A histidine stood out on an otherwise largely nonpolar stretch of helix, its polar ring set among leucines and alanines. That helix belonged to the target, a GYD domain-containing protein from Verrucomicrobiota, and the binder was a nanobody. All structures and outcomes described here were computed, and none was tested experimentally.

Target sequence: MKRCITLLKFTEKGSAHIKESTSRAHAFDALAEKSGVKVEGQFWTIGHYDGALVLAADSEAKILHLLASLAALGNVRTETLQAFTDKEFVLRPPLGLDR

Starting nanobody: QVQLVETGGGLVQAGGSLRLSCAASGNIFGVVLTGWYRQAPGKQRELVAAILYDGLTKYADSVQGRFTISRDNAKNAVYLQMNSLTPEDTAVYFCNALKIINSRTFTFEQYWGQGTQVTVSS

Predicted complex (target, then binder):
Amino acid sequence: MKRCITLLKFTEKGSAHIKESTSRAHAFDALAEKSGVKVEGQFWTIGHYDGALVLAADSEAKILHLLASLAALGNVRTETLQAFTDKEFVLRPPLGLDR
Amino acid sequence: QVQLVETGGGLVQAGGSLRLSCAASGNIFGVVLTGWYRQAPGKQRELVAAILYDGLTKYADSVQGRFTISRDNAKNAVYLQMNSLTPEDTAVYFCNALKIINSRTFTFEQYWGQGTQVTVSS
Repeated sequence: MKRCITLLKFTEKGSAHIKESTSRAHAFDALAEKSGVKVEGQFWTIGHYDGALVLAADSEAKILHLLASLAALGNVRTETLQAFTDKEFVLRPPLGLDR
Repeated sequence: QVQLVETGGGLVQAGGSLRLSCAASGNIFGVVLTGWYRQAPGKQRELVAAILYDGLTKYADSVQGRFTISRDNAKNAVYLQMNSLTPEDTAVYFCNALKIINSRTFTFEQYWGQGTQVTVSS
């Protein structure tokens, strides 16, 4: 299971049509389903970012497919972080030693 | 950098067909999606069709079944076959390429062509 948190910022296009943001969120849910990606969270935010997604899939390729498709729509830019639940994090090596 | 050049636009009567071509050159390693967008006067640029690195295609609802995107990897070219055209298809059509620049963070950069005019008369 691959999980990520994707932080969103509206582009000029996305900001210009901000009232359509909730319909774009519904369209995103359909796109994620088609891509085989579970949307575990979907938020509008106030601050440095305008939104956040929590995504999970059984492969990175499915996440890439979804995020490329989202970027191609031109309403948001994305910054993606690899994410782990507490159970997933415990299973990681105790260090990122490159050695 | 990626350079994109569109060709194939023009004037066509309603019900007709047109084929757009987009040639890509430059540093194209890492391009994961190539597509066509259009912008009608007074409207925002919208996605028409896209083809991903693995061959998966996507279409706007308004063109589904009438338009076909295809790719020739040997020529680094992407094509849009447009059939059953209507006046609502009149727009400037832009080629777009999406390049992954950091695969760990899924960070992308977009490149655009100059656009080609498609005009559909009734």

Residues were numbered sequentially along each chain, without an antibody numbering scheme. At the start, the binder's CDR1 residue Leu33 lay against target Ala68 and Ala72, while Leu52 and Leu56 of CDR2 met the histidine, His65. From CDR3, Leu98 covered target Ala68, and Ile100, Phe106 and Phe108 gathered around target Leu64. Framework Tyr37 hydrogen-bonded to the target backbone at Ala72. Each candidate was made from, and compared with, the best design so far, called the parent sequence.

Upon Y53G, the complex was predicted to form less readily. The binder's Tyr53, in CDR2, had only grazed target Ala61 and Leu64, yet with glycine there the model could not place the binder reliably. Glycine removes the side chain and loosens the backbone, so the loop may have lost some of its shape. The mutation was discarded.

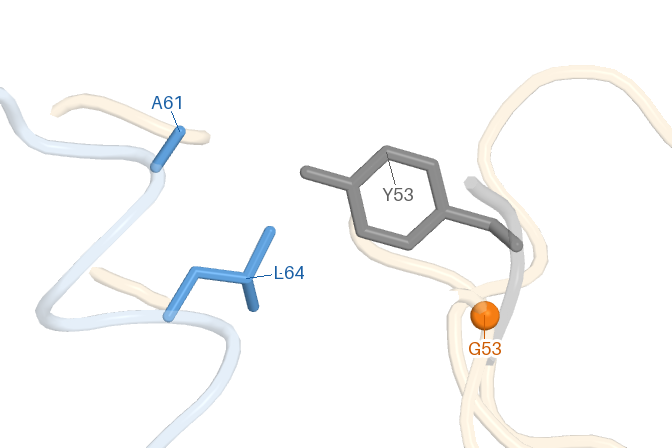
Y53G beside target Ala61 and Leu64, with the old side chain in gray, the new one in orange and target residues in blue. These views use one predicted model apiece and draw its polar contacts as dashes; the text counts only contacts that most of the models share.

Taken alone, F108V was expected to bind less tightly than the parent sequence. Phe108 in the binder's CDR3 had rested on target Leu64 and Leu67, and the valine candidate gave no dependable binding geometry. Valine is hydrophobic too, but was probably too short to cover the same leucines. Phenylalanine stayed.

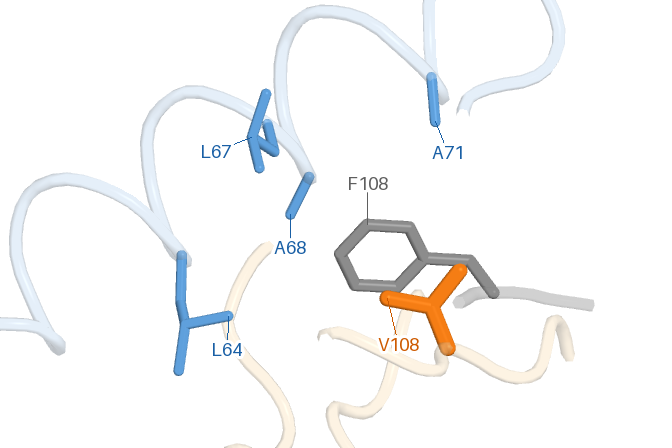
F108V with target Leu64, Leu67, Ala68 and Ala71.

If Y53L+L56P were made, the prediction ran, binding would probably be little changed. The binder's light touch from Tyr53 and the packing of Leu56 on target His65 both disappeared, and neither new residue held a steady contact. Those two contacts seemed dispensable in this combination, but the parent sequence was kept.

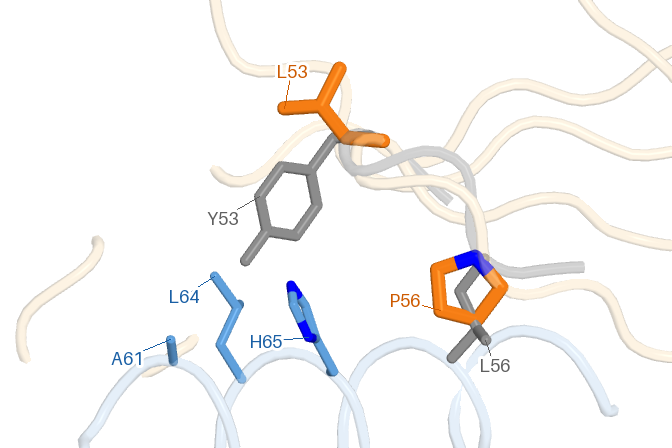
Y53L+L56P with target Ala61, Leu64 and His65.

When Y53W was assessed, the binder outperformed the parent sequence in predicted binding. Where tyrosine had skimmed target Ala61 and Leu64, tryptophan settled against Leu64 and His65. Its broad double ring plausibly spanned the leucine and the histidine, turning a marginal position into a packing one. This candidate became the parent sequence.

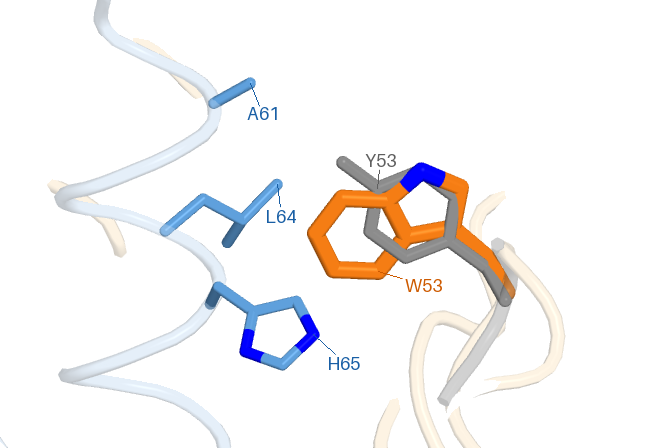
Y53W with target Ala61, Leu64 and His65.

With T105I, modelled binding suffered. The binder's Thr105, in CDR3, had shared a backbone-to-backbone hydrogen bond with Thr80 on a target strand, and the isoleucine candidate had no convincing docked arrangement. Such a bond does not use the side chain, so any effect on it was presumably indirect, perhaps through loop shape. Threonine was retained.

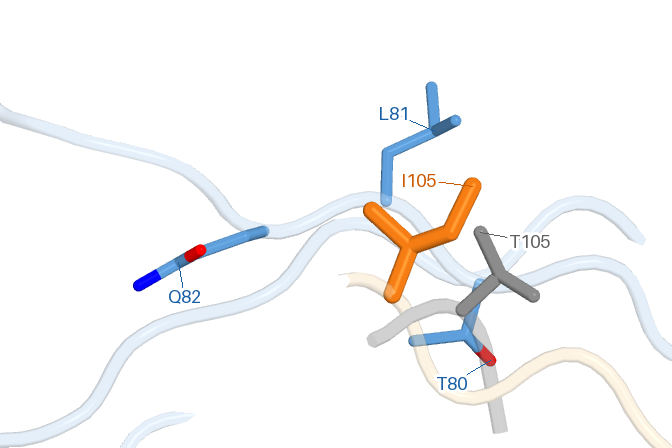
T105I with target Thr80, Leu81 and Gln82.

Following L52M+I100L, predicted affinity increased relative to the parent sequence. The binder's Leu52 had reached only target His65, whereas the longer, more flexible methionine lay along His65, Ala68 and Ser69. In CDR3, Leu100 covered target Leu64 as isoleucine had. The wider reach of methionine was an appealing explanation, but neither mutation was tested separately. Both were carried forward.

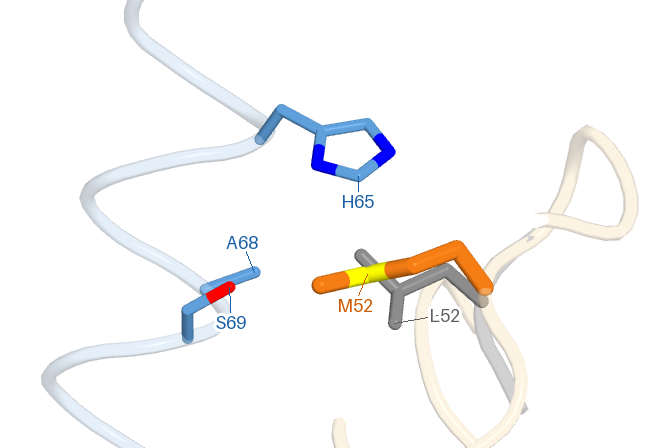
L52M with target His65, Ala68 and Ser69.

Upon T105I in this new background, the modelled complex formed less readily. The binder's Thr105 was by then only brushing target Thr80, while isoleucine both packed against it and made the backbone hydrogen bond. The contacts therefore did not explain the outcome, a reminder that a fuller interface need not score better. The mutation was rejected.

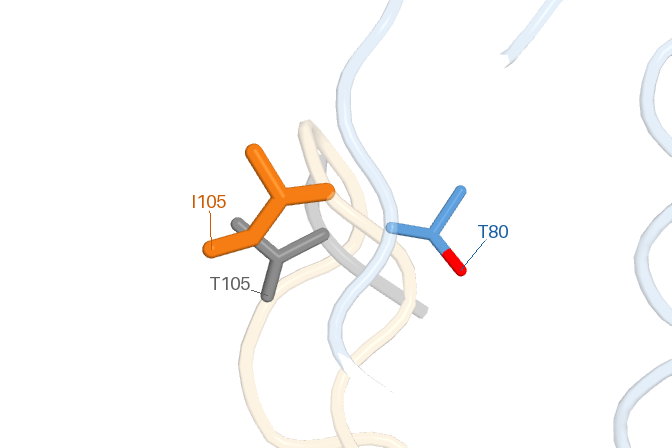
T105I with target Thr80.

On its own, R104D was predicted to bind about as tightly as the parent sequence. Neither arginine nor aspartate at this CDR3 position of the binder held a lasting contact with the target. Reversing the charge probably mattered little because the side chain was mostly in solvent. Arginine remained.

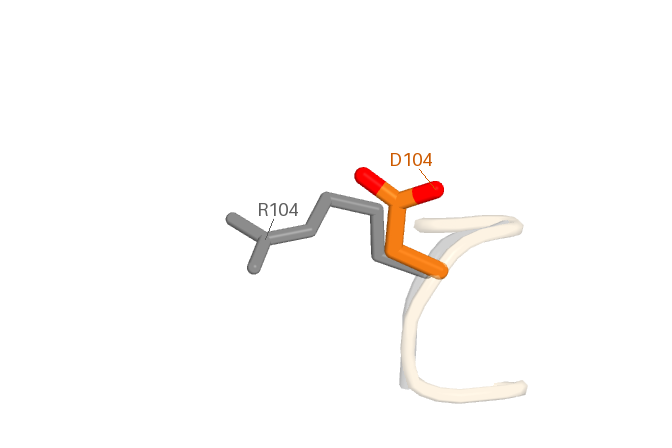
R104D, with no target residue close enough to be drawn.

Were F106L made, computed binding would probably be much the same. The binder's Phe106 had covered target Ile63, Leu64, Leu67 and Thr80. Leucine kept only Leu67 and Thr80 but added a backbone hydrogen bond to target Thr78, while binder Met52 lost touch with Ala68. The new bond may have offset the reduced packing, and the parent sequence stood.

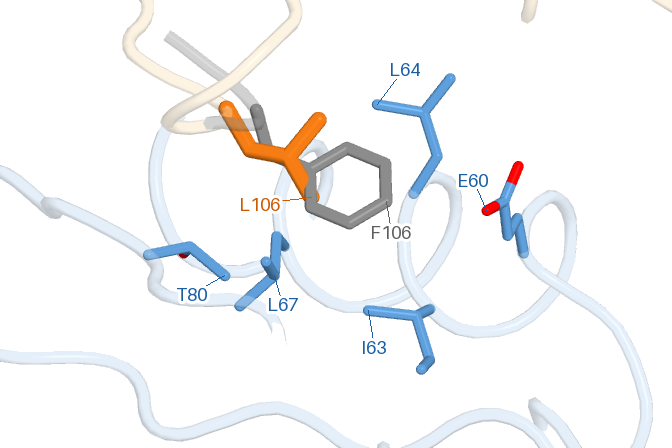
F106L with target Glu60, Ile63, Leu64, Leu67 and Thr80.

Assessed as a pair, W53L+T105D fell far below the parent sequence in predicted binding. The binder's Trp53 had packed on target Leu64 and His65, and Thr105 had just touched Thr80; with both replaced, no credible complex emerged. Losing the large ring and placing a charge by the target strand could each have contributed, but their shares could not be separated. Neither was kept.

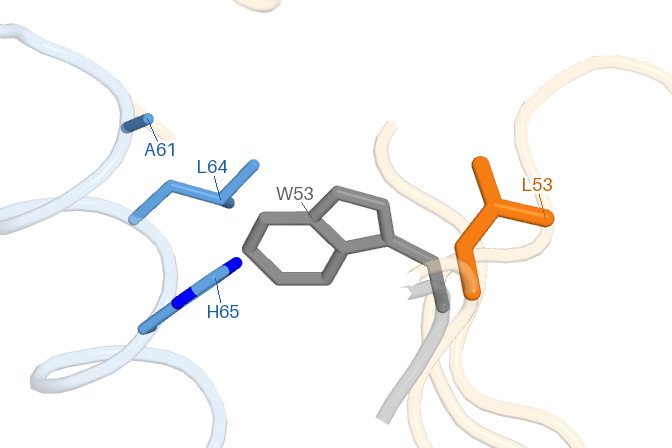
W53L with target Ala61, Leu64 and His65.

In the case of K58D, predicted binding improved. The binder's Lys58, in CDR2, had leaned on target Ser69, whereas aspartate made no persistent contact, so direct contacts did not account for the gain. One possibility was electrostatic: an acidic residue might suit the neighbourhood of target Lys34 better than another lysine. The mutation entered the parent sequence.

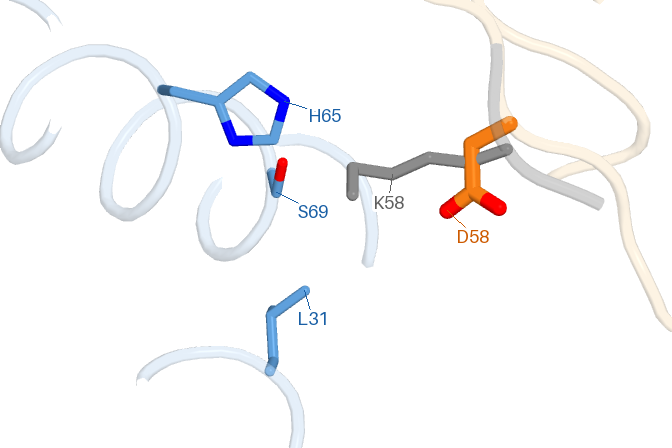
K58D with target Leu31, His65 and Ser69.

Computed affinity following T105I, measured against this updated parent sequence, decreased. Isoleucine again replaced a faint touch on target Thr80 with packing and a backbone hydrogen bond. Elsewhere, binder Asp58 formed a salt bridge with target Lys34, and binder Arg104 met target Leu97. These additions left the decline unexplained, but isoleucine had now lost in three backgrounds and was again dropped.

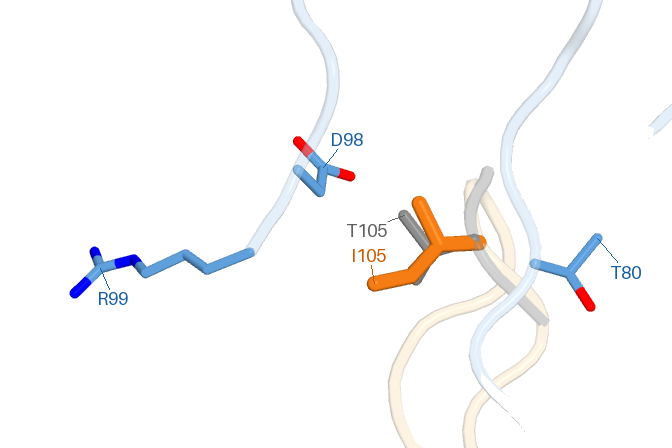
T105I with target Thr80, Asp98 and Arg99.

Upon T105S, the complex was expected to form about as readily as before. Serine grazed target Thr80 just as threonine had, and the salt bridge from binder Asp58 to target Lys34 appeared here too. Set beside the isoleucine results, this suggested that a small hydroxyl-bearing side chain suited position 105, with the methyl group optional. Threonine stayed.

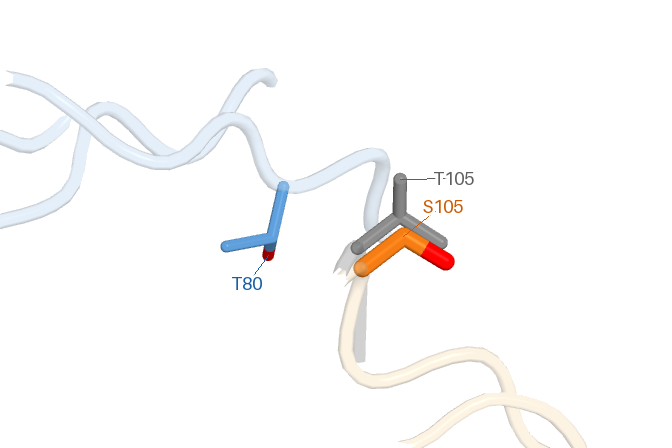
T105S with target Thr80.

Taken alone, Q110D was predicted to bind less tightly than the parent sequence. The binder's Gln110, in CDR3, had lightly touched target Ala71, and aspartate made no stable contact. A short, charged side chain was probably a poor neighbour for this alanine-rich end of the helix. The mutation was not adopted.

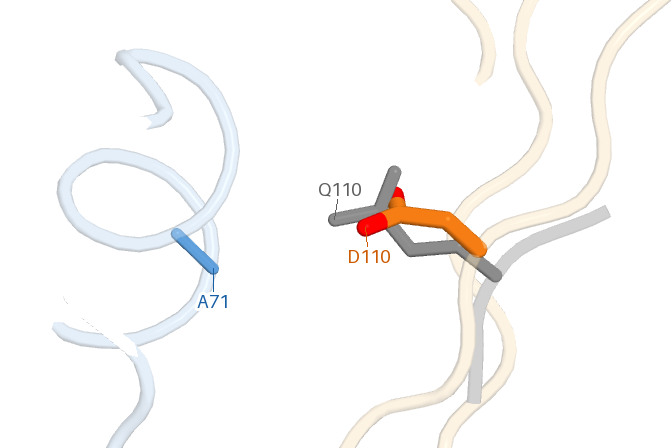
Q110D with target Ala71.

If L56V were made, binding would probably be unaffected, according to the model. Valine in the binder's CDR2 packed against target His65 as leucine had done. The shorter side chain apparently sufficed for this contact but offered no advantage, so leucine was retained.

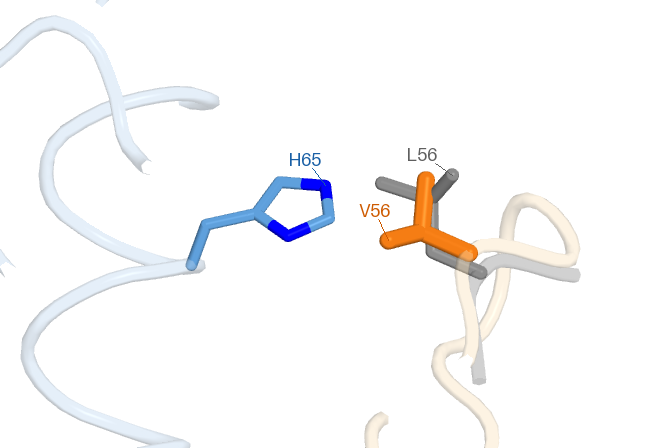
L56V with target His65.

When R104T was assessed, the binder performed like the parent sequence in predicted binding. Its Arg104 had been brushing target Gln82, Leu95 and Gly96, and threonine gave up those glancing contacts at no evident cost. As with aspartate earlier, the position seemed to contribute little, and it was left unchanged.

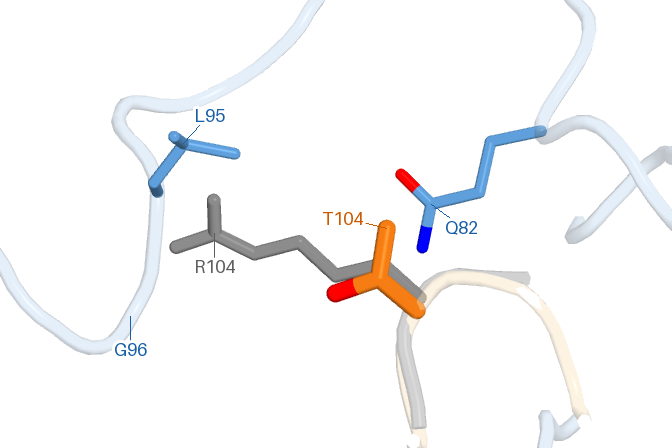
R104T with target Gln82, Leu95 and Gly96.

With L33G, predicted binding suffered greatly. The binder's Leu33, in CDR1, had covered target Ala68 and Ala72, and glycine contacted neither steadily. A new contact between binder Leu47 and target Leu73 did not make up for it. Alanines protrude very little, so the binder probably had to supply the bulk that filled this space. Leucine stayed.

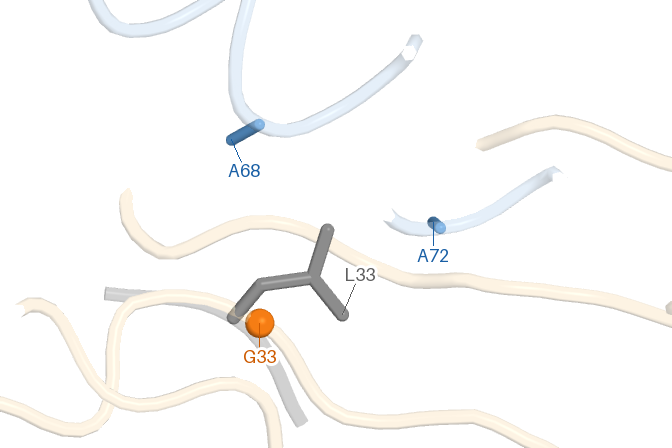
L33G with target Ala68 and Ala72.

Following L56F, modelled affinity was maintained at about the level of the parent sequence. Phenylalanine kept the binder's contact with target His65 and also reached target Lys34. With smaller and larger side chains performing alike, position 56 appeared to be a tolerant edge of the interface. The mutation was not carried forward.

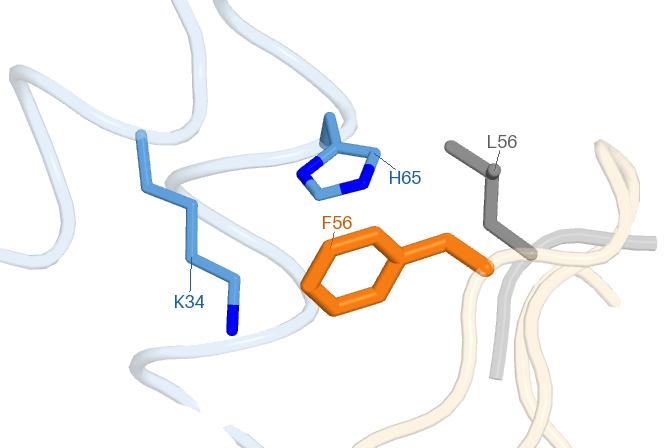
L56F with target Lys34 and His65.

Upon Q110L, the complex was predicted to form more readily. The binder's glutamine had scarcely met target Ala71, whereas leucine packed on Ala72, consistent with a preference for nonpolar side chains there. Other contacts shifted too. Binder Asp58 paired with target Lys34, Phe106 made a backbone hydrogen bond to Thr78, and Asn96 took over from Tyr37 in bonding to the Ala72 backbone. Binder Gln44 and Met52 lost their packing on target Lys13 and Ser69, respectively. The gain may have reflected this whole adjustment, and the mutation was kept.

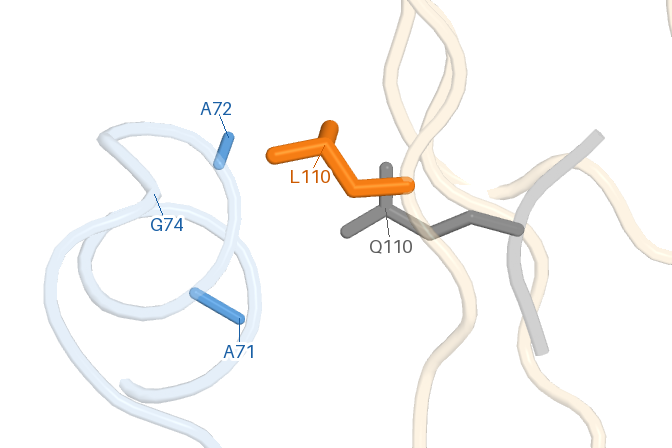
Q110L with target Ala71, Ala72 and Gly74.

That candidate, L52M+Y53W+K58D+I100L+Q110L relative to the start, was the best overall. Its predicted binding was far better than that of the starting nanobody, and its interface was modelled with confidence.

Final nanobody: QVQLVETGGGLVQAGGSLRLSCAASGNIFGVVLTGWYRQAPGKQRELVAAIMWDGLTDYADSVQGRFTISRDNAKNAVYLQMNSLTPEDTAVYFCNALKLINSRTFTFELYWGQGTQVTVSS

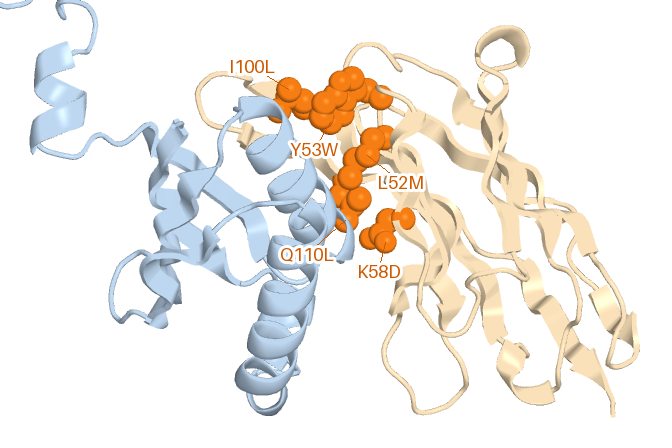
The whole final complex, with the target in pale blue, the binder in pale orange and side chains that differ from the start as orange spheres.

The predictions favored, above all, hydrophobic coverage of the target helix from Leu64 to Ala72. On the binder, that meant leucine at 33 over the alanines, a large aromatic at 108 over Leu64 and Leu67, tryptophan at 53 against Leu64 and His65, and leucine at 110 on Ala72. Met52 and Leu100 were favored as a pair. Phe106 joined the helix to the neighbouring strand, although leucine served about as well.

Around this core, the predictions favored aspartate over lysine at binder position 58, near target Lys34, and threonine or serine at 105, beside target Thr80. The final model also held hydrogen bonds from binder Gln44 to target His17 and Glu20, from Asp54 to His65, and from Asn96 to the Ala72 backbone, though these binder residues were never varied. Positions 56 and 104 accepted quite different side chains. The choices to avoid, as far as the predictions went, were glycine at 33 or 53, valine at 108, isoleucine at 105, aspartate at 110, and the combination of Leu53 with Asp105.